The binder, an antibody Fv, covers a helix, a neighbouring strand and nearby loops on a WGR domain-containing protein from Micromonosporaceae. This surface mixes acidic and basic side chains with aromatic and other nonpolar ones. All structures and changes in binding described here come from computation, and none has been confirmed by measurement.

Target: MGRVEHWFNRSYRAGRRDVYLLRTPTGWQVVGREGGSGGREVTYYFDDEAEARRMVQAMKDAVPAHLGNWALMPQPPGR

Starting design: VH: EVQLLESGGGLVQPGGSLRLSCAASGFSVSSYSMSWVRQAPGKGLEWVSAIRGSGGSTYYADSVKGRFTISRDNSKNTLYLQMNSLRAEDTAVYYCAKGSFPLDYWGQGTLVTVSS VL: DIQMTQSPSSLSASVGDRVTITCRASQSIDFLLNWYQQKPGKAPKLLIYAASKLESGVPSRFSGSGSGTDFTLTISSLQPEDFATYYCQQFDNQFTLTFGQGTKVEIK

Modelled complex:
């Protein structure tokens, strides 16, 4: 399982939102997290990249406007 | 261009069996989630069954569990629904559909009538 | 299991009217709701996914809103080709796809 993208909304604590797109051996996962480390997570599994990317964009668009300052984060080293 | 064509519908007695086919073109059925959705005459849509592209996990509505089996034949690029122990309430137009979020392409449907 | 309830079951409207259809989920589904249009004798067609995102080729008079349990499909100015039945549908990562019972929009 490998991280393909990580989006961070540049907000902190309860306002923090992260969206991850991951490639898995059997398909794609999208993870949304609220509140940073230890916060609530939701995970969706897709067979196909286009469906997964629709979910990434939907999660990013679903936040209130003042929380929608998204940045694409650098990939982790060693991958 | 994505196309889905259902076949195999017809008239069958209660307790009987029928196998529906959905021939796909423009994509590989092994790469996408696929669903069967039915619609009884004059009624709404009811999701029936799905199969994931990768791993082939299968899912069924409670109303058909144990009686219906979804499968595919990748060499023919075809989705199947084996329907056993048919009941009058299974009478419907059966659609195949591509995807999961959302169901973005649908076939034209095939009519199944379960009647004495 | 999640129940999806549409309101109204049917409505009559004139060309040019603003039409609003609602869908309620029995528990929160966040933004994971799609809207489909079905004309007599035809397969359903996707209009809106993820509560508010318009599918490519769908006219801008269609819009969707809501999150959680309450969702709305709006047609801002009804056209003759919009007379159809509309279905909401929830998406679940357990692959349980539940449709609402439908709302028929008829010409008055």
């Amino acid at each position: 399982m490998g991280r393909v993208e990580h989006w961070f909304n540049r907000s902190y604590r309860a306002g923090r939102r992260d969206v991850y797109l991951l490639r898995t051996p059997t398909g794609w996962q999208v993870v949304g997290r609220e509140g940073g480390s230890g916060g609530r997570e939701v995970t969706y599994y897709f067979d196909d990249e286009a469906e997964a990317r629709r979910m990434v964009q939907a999660m990013k668009d679903a936040v209130p406007a003042h929380l929608g300052n998204w940045a694409l984060m650098p990939q982790p080293p060693g991958r | 261009e994505v196309q889905l064509l259902e076949s195999g519908g017809g008239l069958v007695q209660p307790g009987g069996s029928l196998r529906l086919s959905c021939a796909a073109s423009g994509f590989s059925v092994s790469s996408y989630s696929m669903s069967w959705v039915r619609q009884a005459p004059g009624k709404g849509l009811e999701w029936v069954s799905a199969i994931r592209g990768s791993g082939g996990s299968t899912y069924y509505a409670d109303s058909v569990k144990g009686r219906f089996t979804i499968s595919r034949d990748n060499s023919k690029n075809t989705l199947y629904l084996q329907m056993n122990s048919l009941r009058a309430e299974d009478t419907a137009v059966y659609y195949c559909a591509k995807g999961s979020f959302p169901l973005d392409y649908w076939g034209q449907g095939t009519l199944v009538t379960v009647s004495s | 299991d999640i129940q999806m309830t549409q309101s109204p079951s049917s409505l009559s409207a004139s060309v040019g009217d603003r039409v609003t259809i609602t869908c309620r989920a029995s528990q929160s589904i966040d933004f994971l709701l799609n809207w489909y249009q079905q004309k007599p004798g035809k397969a359903p067609k996707l209009l809106i996914y993820a509560a508010s995102k318009l599918e490519s080729g769908v006219p801008s008079r269609f819009s969707g809103s809501g999150s959680g349990t309450d969702f709305t499909l709006t047609i801002s100015s009804l056209q003759p080709e919009d007379f159809a039945t509309y279905y909401c549908q929830q998406f679940d990562n357990q692959f349980t796809l539940t449709f609402g019972q439908g709302t028929k929009v008829e010409i008055k």

Numbering runs sequentially along each chain and follows no antibody scheme. Binder residues carry VH or VL, and residues without a prefix are the target's. Each round edits the incumbent, the best design so far, and is compared with it.

Round 1 combines VH Y32K in CDR-H1 with VH S54R in CDR-H2. The tyrosine rests against Asp48, while the serine contacts Thr26 and hydrogen-bonds to its backbone. The modelled interaction gets stronger, and both edits are kept. VH Lys32 forms a salt bridge with Asp48, and VH Arg54 reaches the Pro25 backbone while still touching Thr26. Positive charge plausibly suits the acidic Asp47–Asp48 loop, though neither edit can be credited alone.

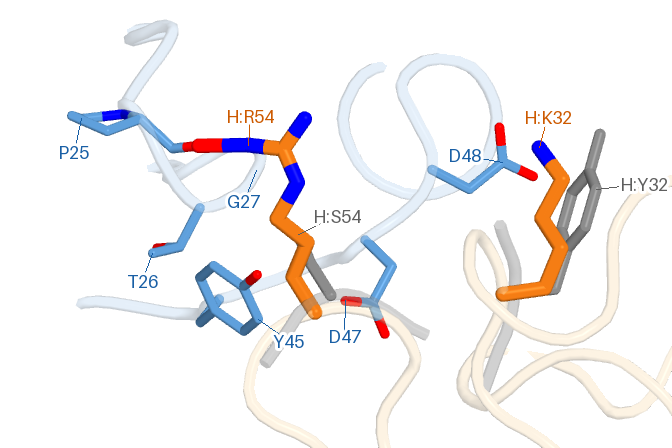
VH Y32K and S54R near Pro25, Thr26, Asp47 and Asp48, with old side chains in gray, new ones in orange and target residues in blue. Throughout, dashed lines are the polar contacts of just the one model drawn; a bond that most other predictions lack is treated as absent in the text.

Round 2 makes VL F31Y in CDR-L1, where the phenylalanine lies against Met55, Ala58, Met59 and Ala62 on the helix. The modelled interaction gets much weaker, and the edit is dropped. The variant cannot be placed reliably on the target, so its contacts are unknown. One possibility is that this nonpolar patch has neither room nor a partner for a hydroxyl.

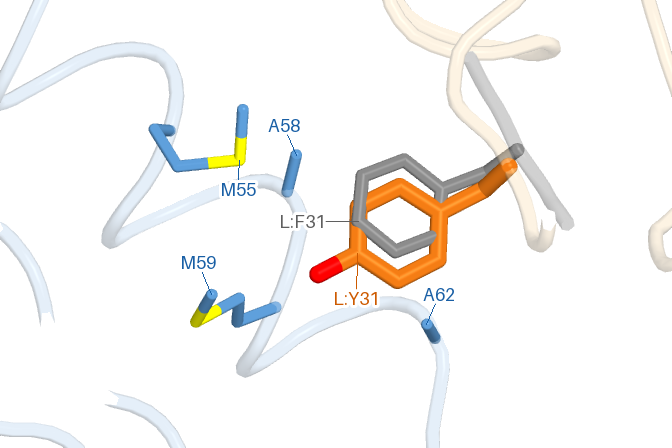
VL F31Y beside Met55, Ala58, Met59 and Ala62.

Round 3 tries VH D104Y in CDR-H3, replacing an aspartate that only grazes Arg54. The result is a weaker modelled interaction, so the incumbent stays. The tyrosine hydrogen-bonds to Asp48 and leans on Glu51, and VH Lys98 gains a salt bridge to Asp48, but VH Arg54 leaves Thr26. These mostly added contacts do not explain the decline.

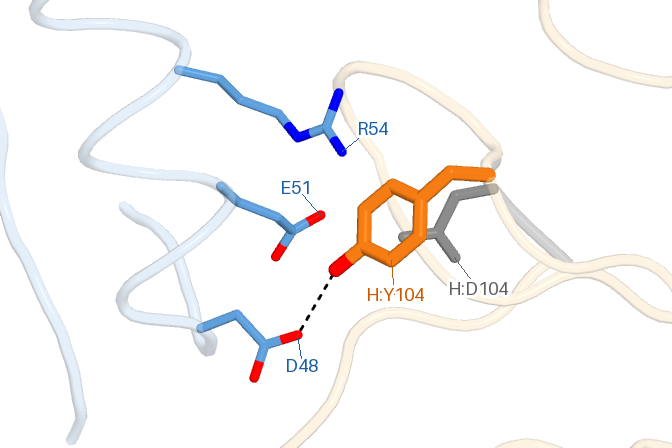
VH D104Y with Asp48, Glu51 and Arg54.

Round 4 pairs VH S31N, at the edge of Asp47, with VL K53R, at a CDR-L2 lysine that forms a salt bridge with Asp61. The modelled interaction is about the same, and neither edit is kept. The asparagine remains peripheral, while the arginine preserves the bridge and adds contact with Gln57 and Ala58. Either positive side chain seems to serve here.

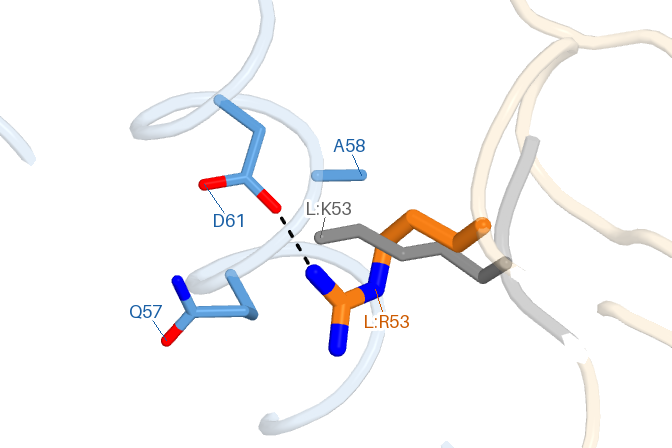
VL K53R near Gln57, Ala58 and Asp61.

In round 5, VL D92F replaces a CDR-L3 aspartate that has no lasting contact with the target. This strengthens the modelled interaction, and the edit joins the incumbent. VL Phe92 hydrogen-bonds to Tyr44 through its backbone. VL Phe91 gains Phe46, VH Phe101 gains Arg54 and VL Lys53 gains Ala58, while VL Asn93 loses Thr43 and Tyr44. Since the new bond does not use the ring, the benefit may come from reseating the loop or removing a charge beside a nonpolar surface.

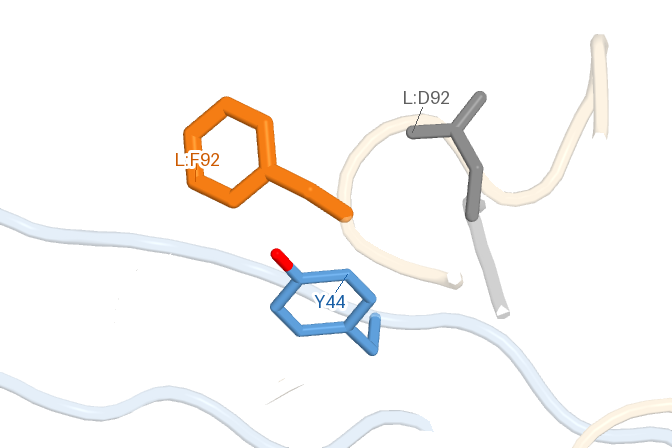
VL D92F next to Tyr44.

Round 6 tests VH R54H. The arginine touches Thr26, bonds to the Pro25 backbone and sits near the similarly charged Arg23. The modelled interaction holds roughly level, and the arginine stays. Histidine keeps the Thr26 contact and a backbone bond to Asp47, losing both the Pro25 bond and the charge conflict, changes that may cancel.

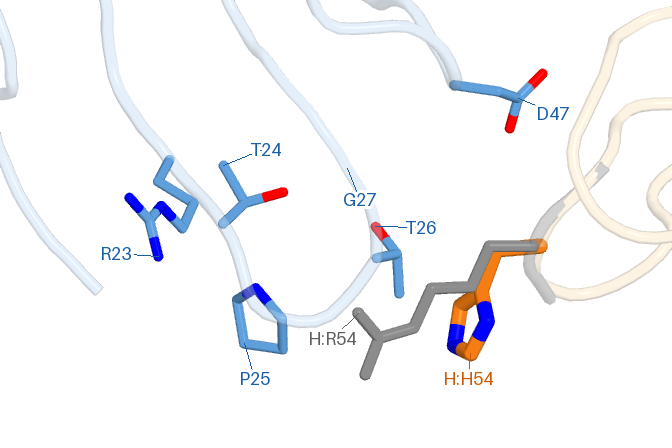
VH R54H beside the Arg23–Gly27 stretch and Asp47.

Round 7 puts VH R54K at that same position and adds VH S100I in CDR-H3, where the serine bonds to Glu51 through both side chain and backbone. Together they weaken the modelled interaction and are discarded. Lysine remains near Arg23 but loses the bonds to Pro25 and Asp47, and isoleucine keeps only the backbone bond to Glu51. Lost hydrogen bonds or the bulk of isoleucine could be responsible.

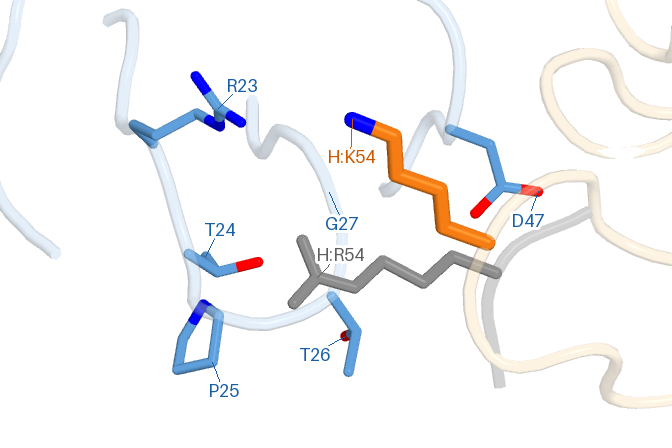
VH R54K near Arg23, Pro25, Thr26 and Asp47.

Round 8 makes VL L32I, at a leucine contacting Tyr44 and Met55. The modelled interaction gets weaker, so leucine remains. Isoleucine touches the same residues, but VL Phe91 loses Phe46 and Met55, and VH Phe101 loses Arg54. Branching closer to the backbone probably disturbs the surrounding nonpolar cluster.

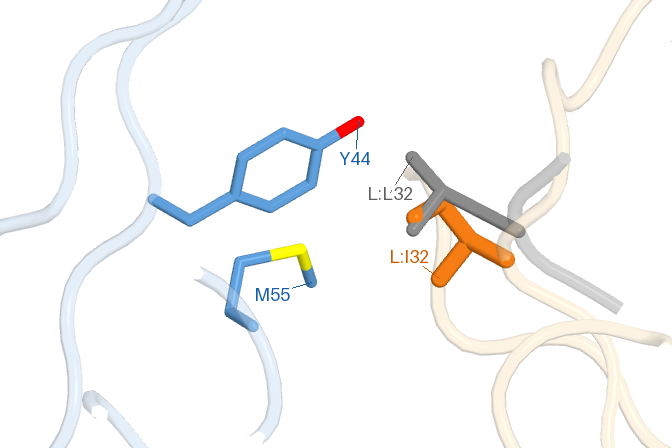
VL L32I with Tyr44 and Met55.

Round 9 combines VH G55A, at a CDR-H2 glycine with no stable contact, and VH F101L, at a CDR-H3 ring touching Phe46, Arg54 and Met55. A stronger modelled interaction results, and both edits carry forward. The alanine meets Thr26. The leucine retains Phe46 and Met55 but gives up Arg54 and a backbone bond to Glu51. Among other shifts, VH Ser100 gains a bond to the Asp47 backbone, while VH Gly53 loses its bond to Asp47. The added methyl or a better-fitting leucine may account for the gain.

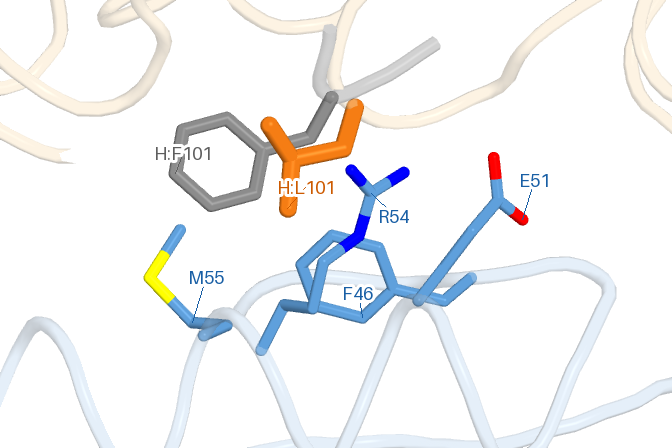
VH F101L among Phe46, Glu51, Arg54 and Met55.

Round 10 applies VL F31Y, again on the nonpolar helix patch, along with VL Y49P, at a framework tyrosine resting on Arg54. The modelled interaction weakens sharply, and both are dropped. VL Tyr31 touches only Ala62, the proline makes no lasting contact, and VH Leu101 loses Met55. Round 2 suggests that the tyrosine could do this alone, although proline may also distort the framework.

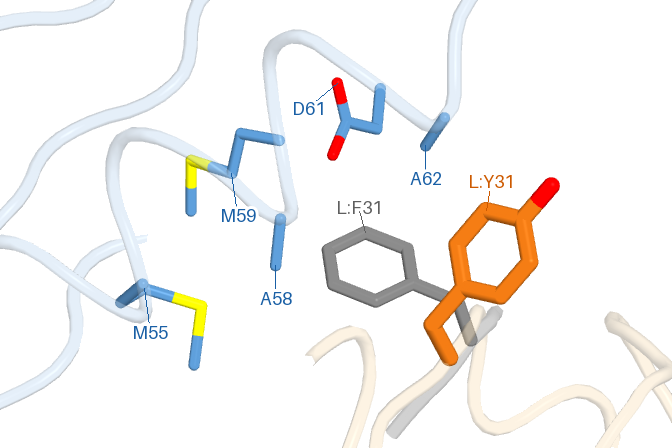
VL F31Y near Met55, Ala58, Met59, Asp61 and Ala62.

Round 11 makes VH K32H and VH R54S, changing the lysine paired with Asp48 and the arginine lying on Thr26. The modelled interaction comes out weaker, leaving the incumbent in place. Histidine still touches Asp47 but forms no salt bridge, and serine scarcely reaches Thr26. Either loss could matter, as these edits remove both positive charges gained in round 1.

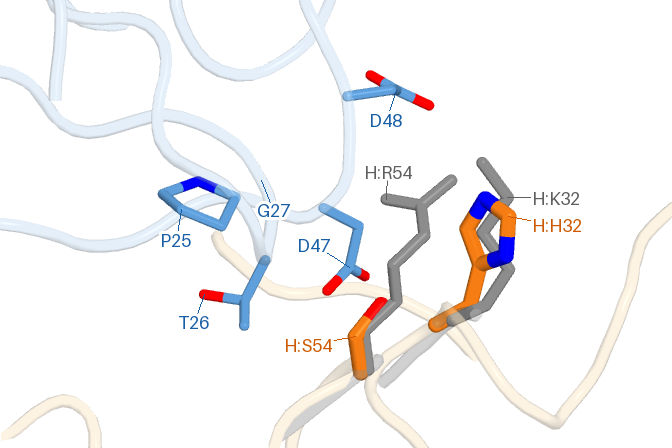
VH K32H and R54S near Pro25, Thr26, Asp47 and Asp48.

Round 12 tries VH P102G, at a CDR-H3 proline that now only brushes Arg54. The modelled interaction gets stronger, and the glycine is adopted. It makes no stable contact itself. VH Leu101 trades Met55 for Glu51, VH Lys32 loses Asp47, and VH Asp104 loses a salt bridge with Arg54. The contacts offer no clear explanation, though a freer backbone may let the loop settle better.

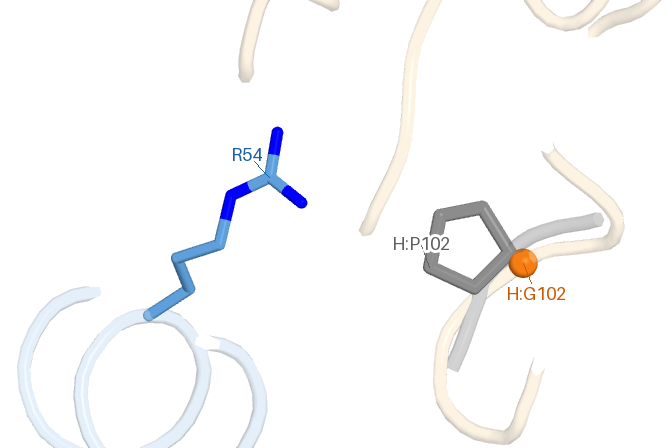
VH P102G near Arg54.

Round 13 makes VH S28T, at a CDR-H1 serine that does not engage the target. The modelled interaction is essentially unchanged, and the edit is set aside. Threonine makes no lasting contact either, which likely explains the indifference.

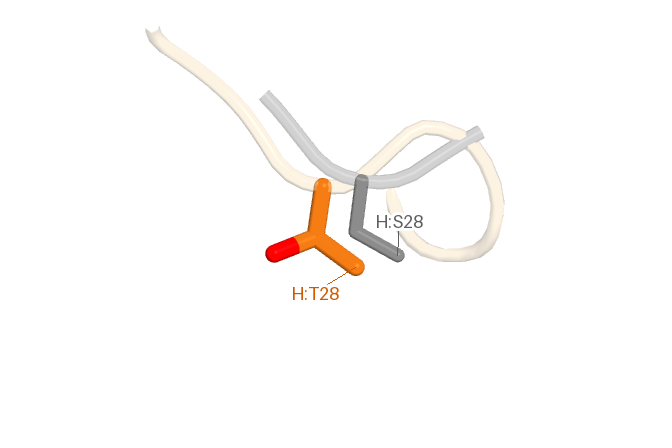
VH S28T, with no target residue close enough to be drawn.

Round 14 pairs VH G53E, at a CDR-H2 glycine skimming Asp47, with VL F92Y, at the residue whose backbone bonds to Tyr44. The modelled interaction becomes far weaker, and neither is retained. The tyrosine preserves that bond, whereas the glutamate presses on Thr26 and brings its negative charge close to Asp47. Repulsion and crowding are the likely causes.

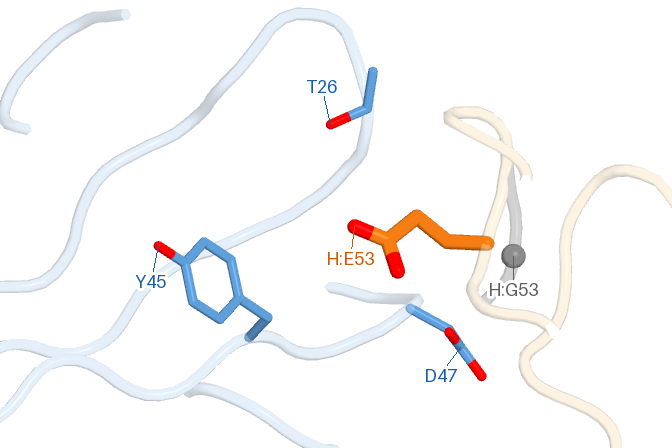
VH G53E beside Thr26, Tyr45 and Asp47.

Round 15 combines VH S100A and VL D30Y. The serine touches Phe46 and bonds to Asp47 and Glu51, and the aspartate forms a salt bridge with Arg40. There is little change in the modelled interaction, so the incumbent stands. Alanine keeps Phe46 and the backbone bond to Glu51, tyrosine hydrogen-bonds to Arg40, and VH Leu101 loses Glu51. The serine hydroxyl and the salt bridge both seem replaceable, unless the edits offset each other.

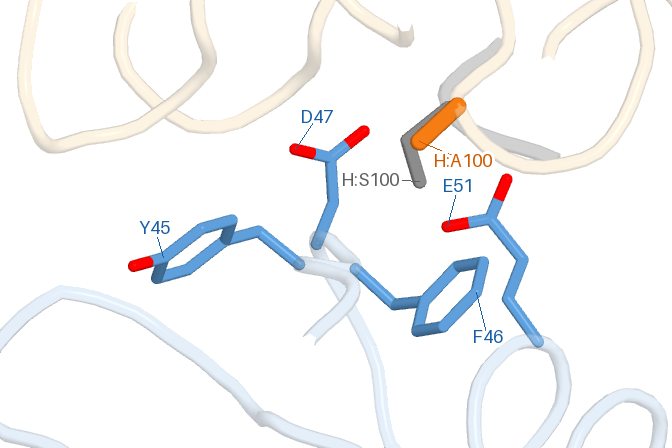
VH S100A with Tyr45, Phe46, Asp47 and Glu51.

Round 16 tests VL F92Y alone, at the position bonded to Tyr44. The modelled interaction stays about level, and phenylalanine is retained. The backbone bond survives and the hydroxyl appears harmless, which points to VH G53E as the cause of the loss in round 14.

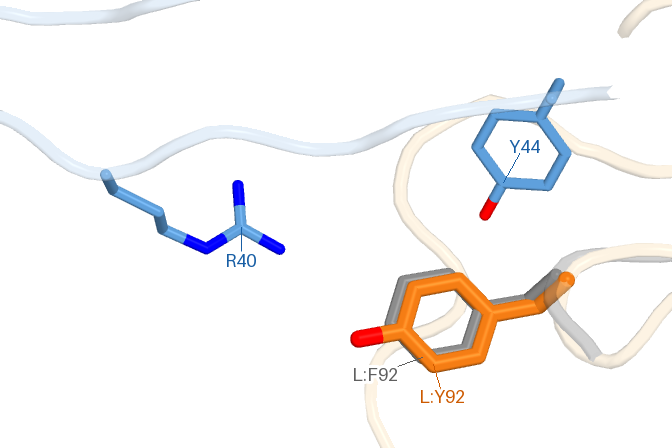
VL F92Y near Arg40 and Tyr44.

The best design overall is the incumbent from round 12, carrying VH Y32K, S54R, G55A, F101L and P102G, plus VL D92F. Its interface is predicted with confidence, and its modelled interaction is much stronger than that of the starting design.

Final design: VH: EVQLLESGGGLVQPGGSLRLSCAASGFSVSSKSMSWVRQAPGKGLEWVSAIRGRAGSTYYADSVKGRFTISRDNSKNTLYLQMNSLRAEDTAVYYCAKGSLGLDYWGQGTLVTVSS VL: DIQMTQSPSSLSASVGDRVTITCRASQSIDFLLNWYQQKPGKAPKLLIYAASKLESGVPSRFSGSGSGTDFTLTISSLQPEDFATYYCQQFFNQFTLTFGQGTKVEIK

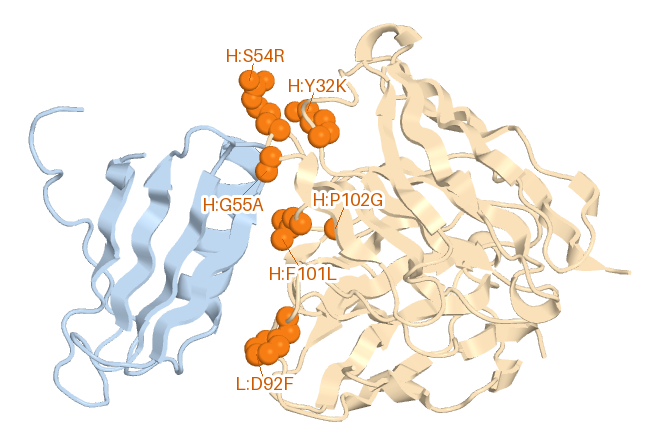
The final complex, with the target in pale blue, the binder in pale orange and side chains that differ from the start as orange spheres.

The predictions favor a binder that covers Tyr44, Phe46 and the helix face from Met55 to Ala62 with well-fitted nonpolar side chains: phenylalanine at VL 31, leucine at VL 32 and VH 101, and VL Phe91 alongside. VL 92 does well with either phenylalanine or tyrosine, and VH 102 does better with glycine than proline.

Around that core, they favor lysine at VH 32 facing Asp48, lysine or arginine at VL 53 facing Asp61, and arginine or histidine at VH 54 against Thr26, next to alanine at VH 55. A small residue at VH 100 bonds to Glu51. VH Ser33 on Asp47, and VL Tyr49 and VL Glu55 on Arg54, persist from the start, though none is tested alone. The changes to avoid, according to the models, are above all tyrosine at VL 31 and glutamate at VH 53 beside Asp47, followed by isoleucine at VL 32 and tyrosine at VH 104.